# Changing a minibinder against a bacterial short-chain dehydrogenase/reductase

Target, a bacterial short-chain dehydrogenase/reductase (SDR): MSEKPVAVVTGANRGLGLETSRRLAALGYTVILTARREAEGRAAAQSLADAGHAVRFQPLEVTDEASIQALAATVRGIGRLDVLVNNAGIVPDPKPGTEEASIFRADLETVRRGMETNALAPLRLCQVLIPLMNGRGRVVNVSSGMGQLDEMNGCCPGYRLSKVSLNALTRIFADELRETGVKVNSVCPGWVRTNLGGERAPLSVEEGAEGIVWAATLPDDGPSGGFFRHGEPIPW

Starting minibinder: SDIELTEEERENEENFLIFIYEFFGMSEEEFIEMEKKLDEHVEEFFELLDDYLDSQDDDIEEQDVFDIYVEFVRR

Structure prediction before any mutation:
């Protein structure tokens, strides 16, 4: 039985997923860093391990059942799971800002691909992995402002519908788990600009990952079934 | 450029700016600052995005969009 808490992060070979993995490891988690691109994922995990972090690589294609079951077997072998970060995602639509991205031009296969990766894969991962949390855990669904119904805009229906669906899954899982210690929340990573002495700081994955890590490390009296940007509630 | 934009070109630029605003979850202040930079360098940003899209064999990952924007801001 691992004495360290255990986190699974999807799409973690670079960017937000890698920084989230680094931050969780720095907080004392053993991190299972997952990615579909095996060479890049192994290199990312090795880079964090070389820096002294407890990080191990697991290949994962989030839309592949055999890949999901292999991950579940790894987690069962460790004997605990405390955090699941569903960060893997695609933008399936044609180039934003073109006529091809219009909802009137949308190809249904494009919409299906977005749904498969951005919504149904998190659904399946939650079905398989939440039971391994033994009644206490944190699920973070990395979503987007583009999925907010409150002020929905046009274009890019594949991505937008997939993030709306992911947000709905957050609420459904949270409601069905309400009698447990498992919390499920959606996070828009957002742009976080620090005002460092009046100078504009460049965007960093560190700023984007802070909200994800906040949701992943919530205390027992923290929220569940919400949608957040940088720790603040935002409209659905 | 002094070249007159077509109505379609103006709509495409506006739709792109809205996409950036929403995708990154910007505050109103952040959007205004980004819009100023894009107005000065919009052609350069589109060029980076086009080069990246041409190099990809698979669906574009969310992180790819973020990485392109970060590279643009650094220039």
């Amino acid at each position: 039985m691992s004495e360290k808490p255990v986190a699974v992060v999807t799409g973690a070979n670079r960017g937000l997923g890698l920084e989230t993995s680094r931050r969780l490891a720095a907080l004392g988690y053993t991190v299972i860093l997952t990615a579909r691109r095996e060479a890049e994922g192994r290199a990312a995990a090795q880079s964090l391990a070389d820096a002294g972090h407890a990080v191990r690589f697991q290949p994962l294609e989030v839309t592949d059942e055999a890949s999901i079951q292999a991950l579940a077997a790894t987690v069962r072998g460790i004997g605990r799971l405390d955090v699941l970060v569903n960060n893997a995602g695609i933008v399936p639509d044609p180039k934003p800002g073109t006529e091809e991205a219009s909802i009137f031009r949308a190809d249904l296969e494009t919409v299906r691909r977005g749904m498969e990766t951005n919504a149904l894969a998190p659904l399946r991962l939650c079905q398989v992995l939440i039971p391994l949390m033994n009644g206490r855990g944190r699920v973070v669904n990395v979503s987007s402002g583009m999925g907010q119904l409150d002020e929905m805009n046009g274009c890019c229906p594949g991505y937008r519908l997939s993030k709306v669906s992911l947000n709905a899954l957050t609420r459904i899982f949270a409601d069905e788990l309400r009698e447990t210690g498992v919390k499920v929340n959606s996070v828009c990573p957002g742009w976080v600009r620090t005002n460092l002495g009046g100078e504009r700081a460049p965007l960093s994955v560190e700023e984007g990952a802070e909200g994800i890590v906040w949701a992943a490390t919530l205390p027992d009296d923290g929220p569940s079934g919400g949608f957040f940007r940088h720790g603040e509630p935002i409209p659905w | 450029s002094d070249i007159e934009l077509t109505e379609e070109e103006r709509e495409n630029e506006e739709n792109f700016l809205i996409f950036i605003y929403e995708f990154f979850g910007m505050s109103e202040e952040e959007f205004i600052e980004m819009e100023k930079k894009l107005d000065e360098h919009v052609e350069e940003f589109f060029e980076l995005l086009d080069d990246y899209l041409d190099s990809q064999d698979d669906d574009i990952e969310e992180q790819d969009v973020f990485d392109i924007y970060v590279e643009f801001v650094r220039r």

The structures and binding effects here, however believable, are computed and not measured.

## E22D + F66Y

Binder Glu22, in helix 1, lies against target Met146, hydrogen-bonds to Asn153 and forms a salt bridge with Arg160. Binder Phe66, in helix 3, rests on target Ser204 and Val205. Is complex formation favoured or disfavoured by E22D + F66Y?

Result: Favoured, in the prediction, and this mutant becomes the parent.

Asp22 keeps the glutamate's partners and adds a backbone-to-backbone hydrogen bond with target Met146. Tyr66 lies against target Leu16 and Pro189 instead, and binder Phe24 picks up target Gly190. The shorter acid may draw the backbones together, or the ring may be better seated; this pair cannot tell us which matters.

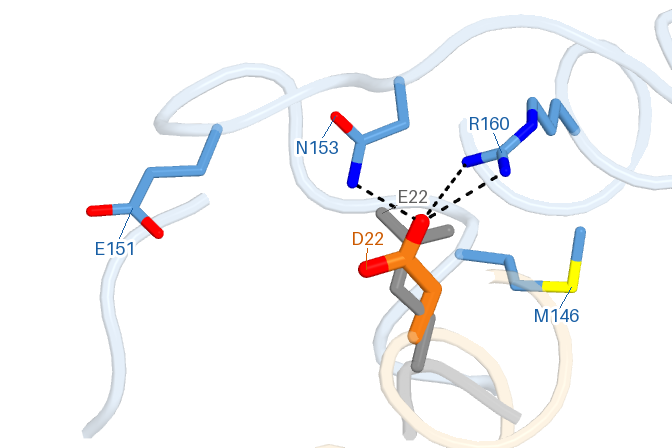
E22D among target Met146, Glu151, Asn153 and Arg160, with the old side chain gray, the new one orange and target residues blue. Here and below, any dashes link polar atoms that lie close in one sampled model; the description keeps to bonds found in a majority of the models.

## E33K + E62R + Y66D + V73P

Binder Glu33 has no lasting contact, Tyr66 sits on target Leu16 and Pro189, and Val73 grazes target Trp191 and Arg200. Binder Glu62 pairs backbones with target Gly89, touches Ile90, hydrogen-bonds to Tyr159 and forms a salt bridge with Lys163. What do these changes do to binding strength?

Result: Predicted binding strength falls sharply. The parent stays.

The mutant cannot be placed reliably on the target. Arg62 would bring positive charge toward target Lys163, Asp66 gives up aromatic packing, and proline could disrupt helix 3. Any of these might contribute.

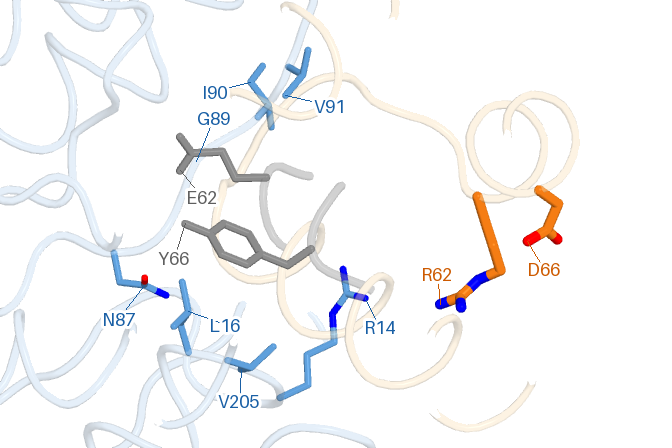
E62R and Y66D, laid onto the parent's pose, near target Arg14, Leu16, Asn87, Gly89, Ile90, Val91 and Val205.

## F19Y + L53M

Binder Phe19 nestles against target Pro96, Met146 and Cys156, while binder Leu53, in helix 2, touches target Lys95. Does the F19Y + L53M mutant bind less or more avidly than the parent?

Result: Less avidly, as modelled, so both changes are dropped.

There is no trustworthy pose to inspect. A hydroxyl may be unwelcome in the largely nonpolar surroundings of position 19, but the methionine could equally be responsible.

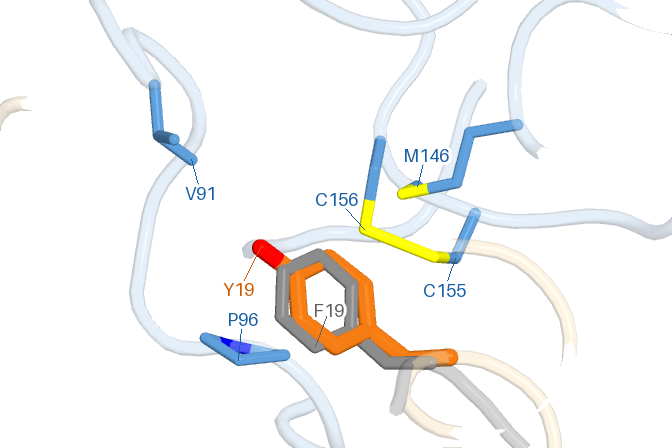
F19Y beside target Val91, Pro96, Met146, Cys155 and Cys156.

## D59E

In the loop before helix 3, binder Asp59 touches target Ile90 and Pro92 and pairs with Arg113. Is binding better after D59E, or not?

Result: Not better; predicted binding is about unchanged, and Asp59 stays.

Glu59 keeps Ile90 and the salt bridge but loses Pro92, and binder Asn12 leaves target Thr98. This loop position apparently has room for either acid.

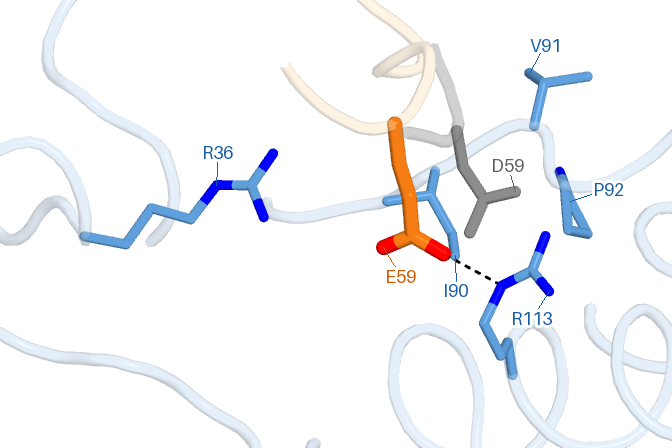
D59E with target Arg36, Ile90, Val91, Pro92 and Arg113.

## E62S

Binder Glu62 reaches past target Gly89 and Ile90 to bond with Tyr159 and Lys163. Does E62S favour or disfavour the complex?

Result: The complex is predicted to be strongly disfavoured. The parent is kept.

No dependable pose emerges, and here a single change is responsible. Serine is short and neutral, so it probably cannot reach the tyrosine or balance the lysine. In SDRs, such a tyrosine and lysine are the familiar catalytic pair.

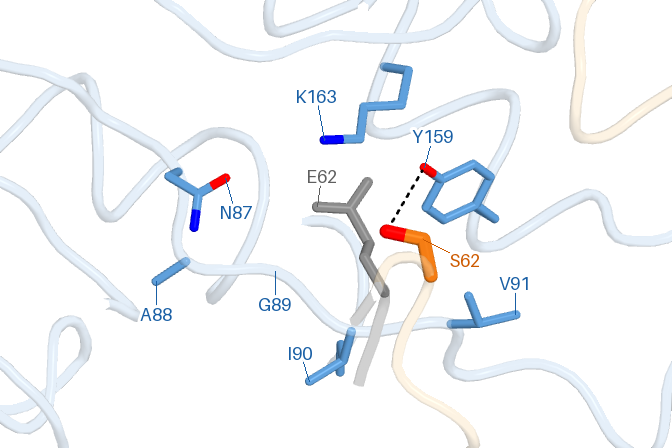
E62S amid target Asn87, Ala88, Gly89, Ile90, Val91, Tyr159 and Lys163.

## D59T

Binder Asp59 also holds a salt bridge, to target Arg113, and touches Ile90 and Pro92. How does D59T affect binding strength?

Result: Computed binding strength is essentially unaffected, and the parent stands.

Thr59 retains only Ile90, and binder Glu61 loses its salt bridge to target Arg37. Salt bridges are evidently unequal: these seem dispensable, perhaps because water competes for them, whereas the acid at 62 could not be spared.

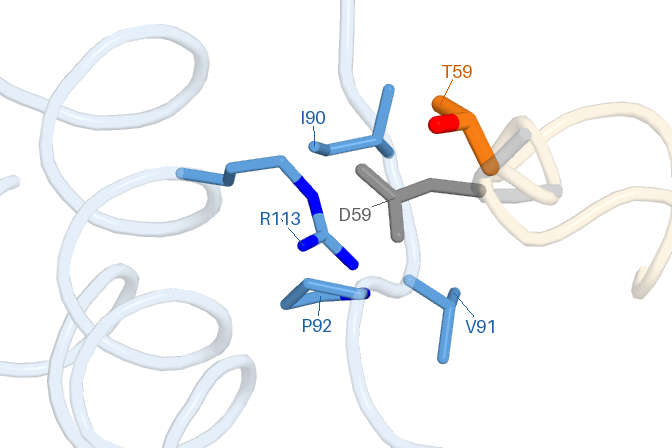
D59T next to target Ile90, Val91, Pro92 and Arg113.

## N12L + V70I

Binder Asn12 touches target Thr98, and binder Val70 has no regular partner. Will N12L + V70I bind less or more avidly than the parent?

Result: About equally avidly, by prediction. Neither change is kept.

Leu12 spans target Gly97 and Thr98, while Ile70 still finds nothing to hold. Extra hydrocarbon probably gains little against this small, fairly polar stretch of target loop.

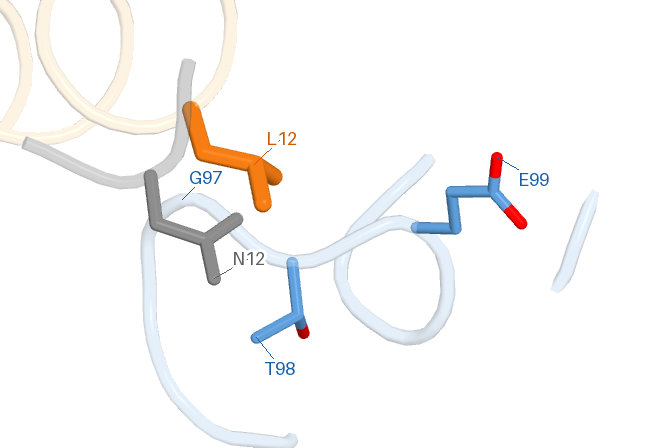
N12L alongside target Gly97, Thr98 and Glu99.

## E62K

Binder Glu62 pairs its backbone with target Gly89 and its carboxylate with Tyr159 and Lys163. Is binding better with E62K?

Result: No, it is predicted to be far worse, and Glu62 remains.

Again the binder has no convincing placement. Lysine has length but would face the like charge of target Lys163. Taken with serine and the arginine-containing mutant, this suggests that the site needs the carboxylate itself.

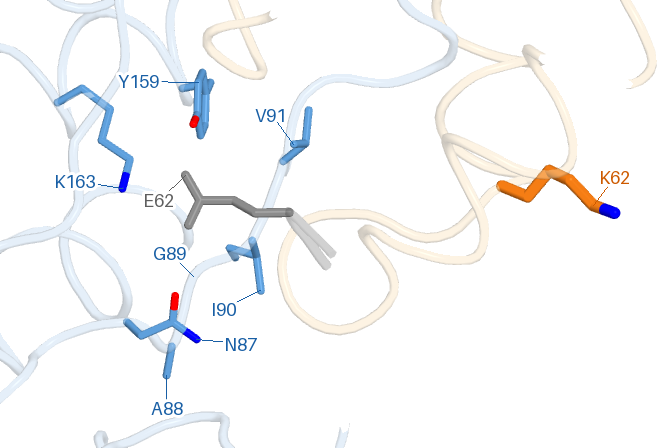
E62K, laid onto the parent's pose, with target Asn87, Ala88, Gly89, Ile90, Val91, Tyr159 and Lys163.

## L53Y

Binder Leu53 leans on target Lys95. Is formation of the complex favoured or disfavoured by L53Y?

Result: Favoured, according to the computation. This is the new parent.

Tyr53 covers both target Lys95 and Pro96, although binder Asn12 slips off target Thr98. A flat ring can lie along a lysine's hydrocarbon stem and against a proline, and that broader packing is the likely benefit.

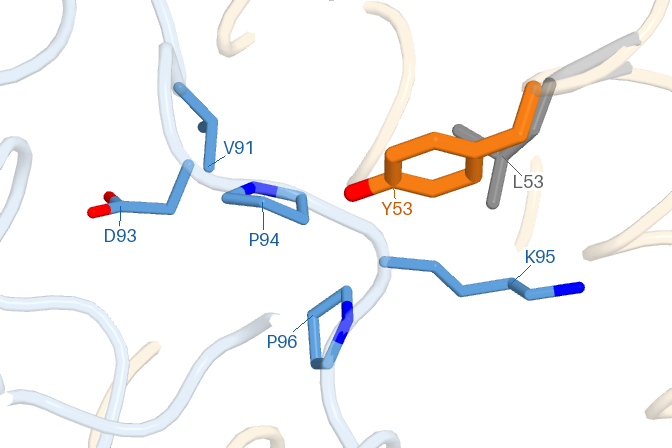
L53Y by target Val91, Asp93, Pro94, Lys95 and Pro96.

## V73T

In this parent, binder Val73, near the end of helix 3, makes no persistent contact. What impact does V73T have on binding strength?

Result: Predicted strength is about the same, so Val73 stays.

Thr73 makes none either. The side chains are similar in shape, and the new hydroxyl seems to have nothing to gain or disturb.

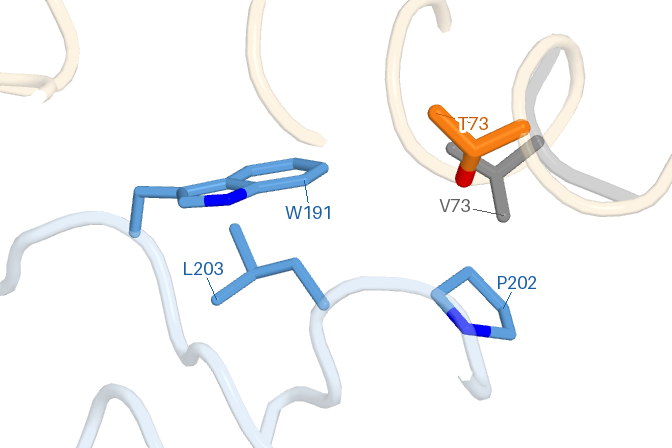
V73T near target Trp191, Pro202 and Leu203.

## E14K + D22E + Y52F + Y53L

Binder Glu14 and Tyr52 lack steady partners, and Tyr53 covers target Lys95 and Pro96. Binder Asp22 now bonds through its backbone to target Gly145 and Met146, besides engaging Asn153 and Arg160. Would you expect this mutant to bind less or more avidly?

Result: Less avidly, in the model. The parent is retained.

Glu22 keeps its side-chain partners but loses the backbone bonds. Leu53 gives up target Pro96, which Phe52 now touches; Lys14 touches nothing, and binder Val73 gains target Pro202. Also gone are binder Ile18's contact with target Asn153, binder Phe23's backbone bond to target Ser144, and binder Asp50's salt bridge with target Lys95. Undoing earlier changes at 22 and 53 plausibly explains the decline, though neither is isolated here.

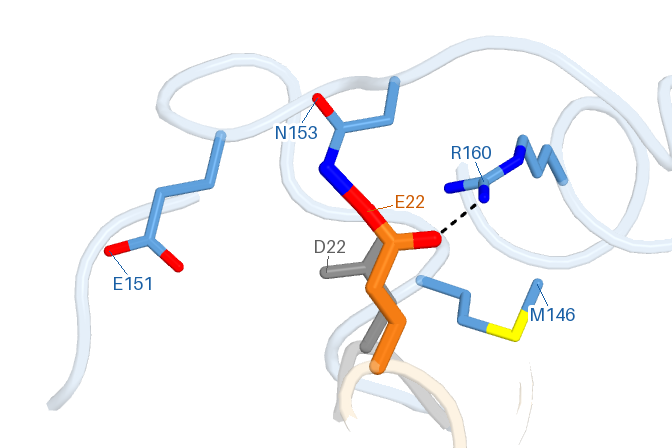
D22E among target Met146, Glu151, Asn153 and Arg160.

## F16L

Binder Phe16, in helix 1, rests on target Pro96. Does F16L make binding better, or not?

Result: Better, yes, as predicted, and Leu16 passes into the parent.

Binder Leu16 touches the same proline, so the contacts do not explain the gain. A smaller side chain that favours helices may simply fit more comfortably.

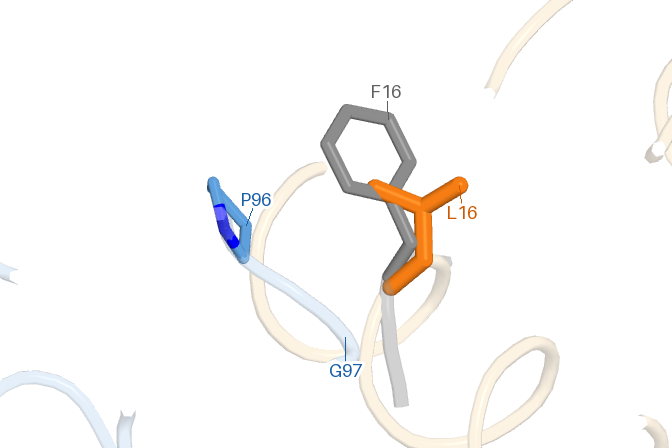
F16L beside target Pro96 and Gly97.

## N12E + E14K + V70D + R75M

Binder Asn12 now touches target Gly97, binder Val70 only brushes target Ser204, and binder Glu14 and Arg75 have no lasting partners. Do these changes favour or disfavour the complex?

Result: They are predicted to favour it, and all are carried forward.

Asp70 hydrogen-bonds to target Ser204, Glu12 stays on target Gly97, and Lys14 and Met75 remain unengaged. The new bond is an attractive explanation, since isoleucine at 70 found no partner, but the credit belongs to the set.

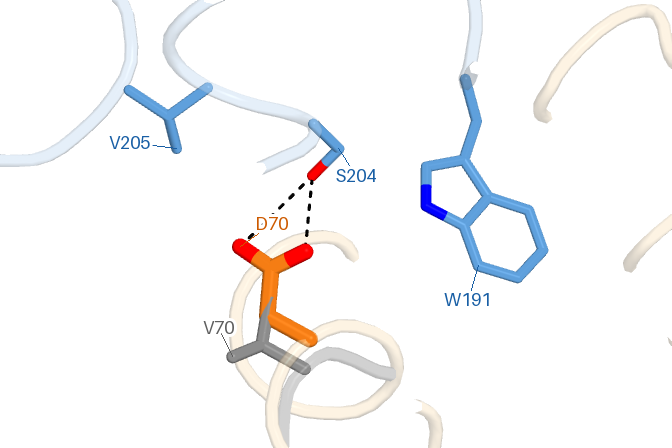
V70D with target Trp191, Ser204 and Val205.

## R74N

Binder Arg74 lies against target Leu203. What happens to binding strength with R74N?

Result: Modelled strength hardly moves, and Arg74 is kept.

Asn74 only skims target Arg200 and Leu203. The arginine's packing at the tip of helix 3 apparently contributes little.

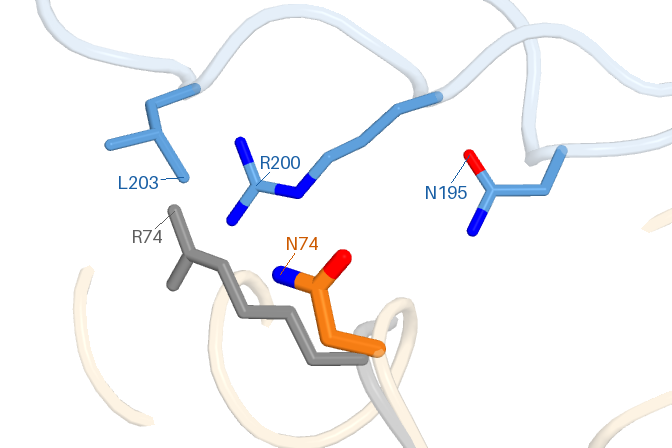
R74N near target Asn195, Arg200 and Leu203.

## K37Y + R74N

Binder Lys37, in helix 2, has no steady contact, while binder Arg74 touches target Leu203. Does K37Y + R74N bind less or more avidly than the parent?

Result: Equally avidly, near enough, in the prediction. The parent stays.

Tyr37 reaches target Leu196 and Gly197, and Asn74 grazes target Arg193, Arg200, Ala201 and Leu203. Binder Asp59 and Asp70 add packing against target Arg113 and Ser204, respectively. Since R74N alone was neutral, the tyrosine seems to add little despite its new contacts.

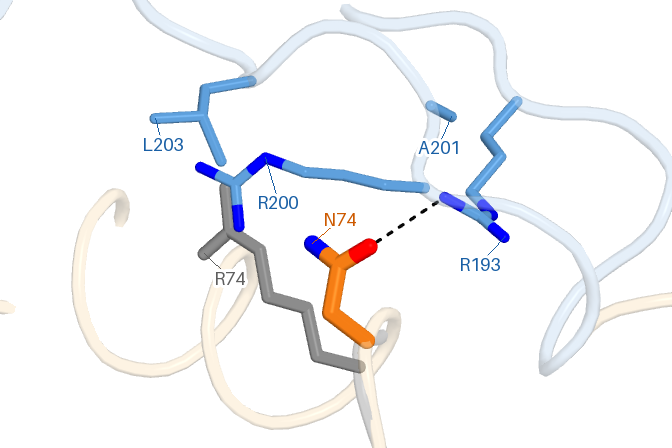
R74N with target Arg193, Arg200, Ala201 and Leu203.

## V73T

In the current parent, binder Val73 sits against target Trp191. Is binding better after V73T in this setting?

Result: Not better; the computed binding is much the same, and valine stays.

Thr73 loses that contact at no evident cost, suggesting that it is marginal.

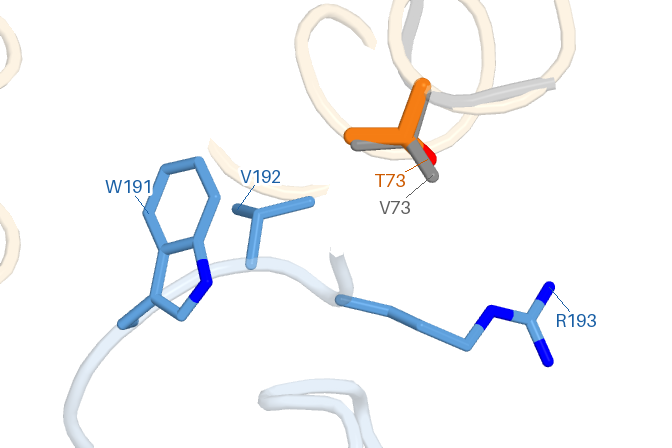
V73T next to target Trp191, Val192 and Arg193.

## What the target wants

The best design carries N12E + E14K + F16L + E22D + L53Y + F66Y + V70D + R75M. It has a confidently modelled interface and is predicted to bind far better than the start.

Final minibinder: SDIELTEEEREEEKNLLIFIYDFFGMSEEEFIEMEKKLDEHVEEFFELLDDYYDSQDDDIEEQDVYDIYDEFVRM

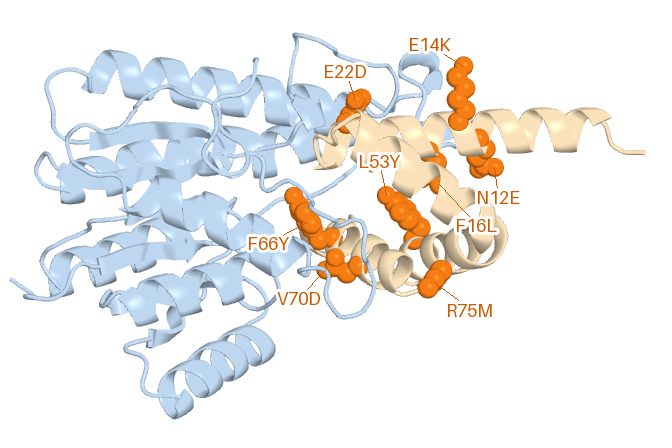
The whole final complex, with the target pale blue, the binder pale orange and side chains that differ from the start as orange spheres.

The predictions most clearly favour glutamate at binder position 62, facing target Tyr159 and Lys163. Around target Lys95 and Pro96, they favour tyrosine at 53 and leucine at 16. With less certainty, because the changes came in groups, they favour a short acid at 22 by target Arg160, tyrosine at 66 on target Leu16 and Pro189, aspartate at 70 by target Ser204, and keeping phenylalanine at 19.

Other modelled contacts were never varied: binder Glu61, Asp64 and Asp67 pair with target Arg14, binder Phe23 lies on target Met146 and Tyr159, and binder Phe24 and Met26 cover target Trp191. Binder positions 37, 59, 73 and 74 tolerate the modest changes seen, without predicted gain.

Above all, the predictions argue against a small neutral or positive side chain at 62. They also counsel caution over an acid at 66 or a proline in helix 3, and give no reward for merely adding contacts at the rim.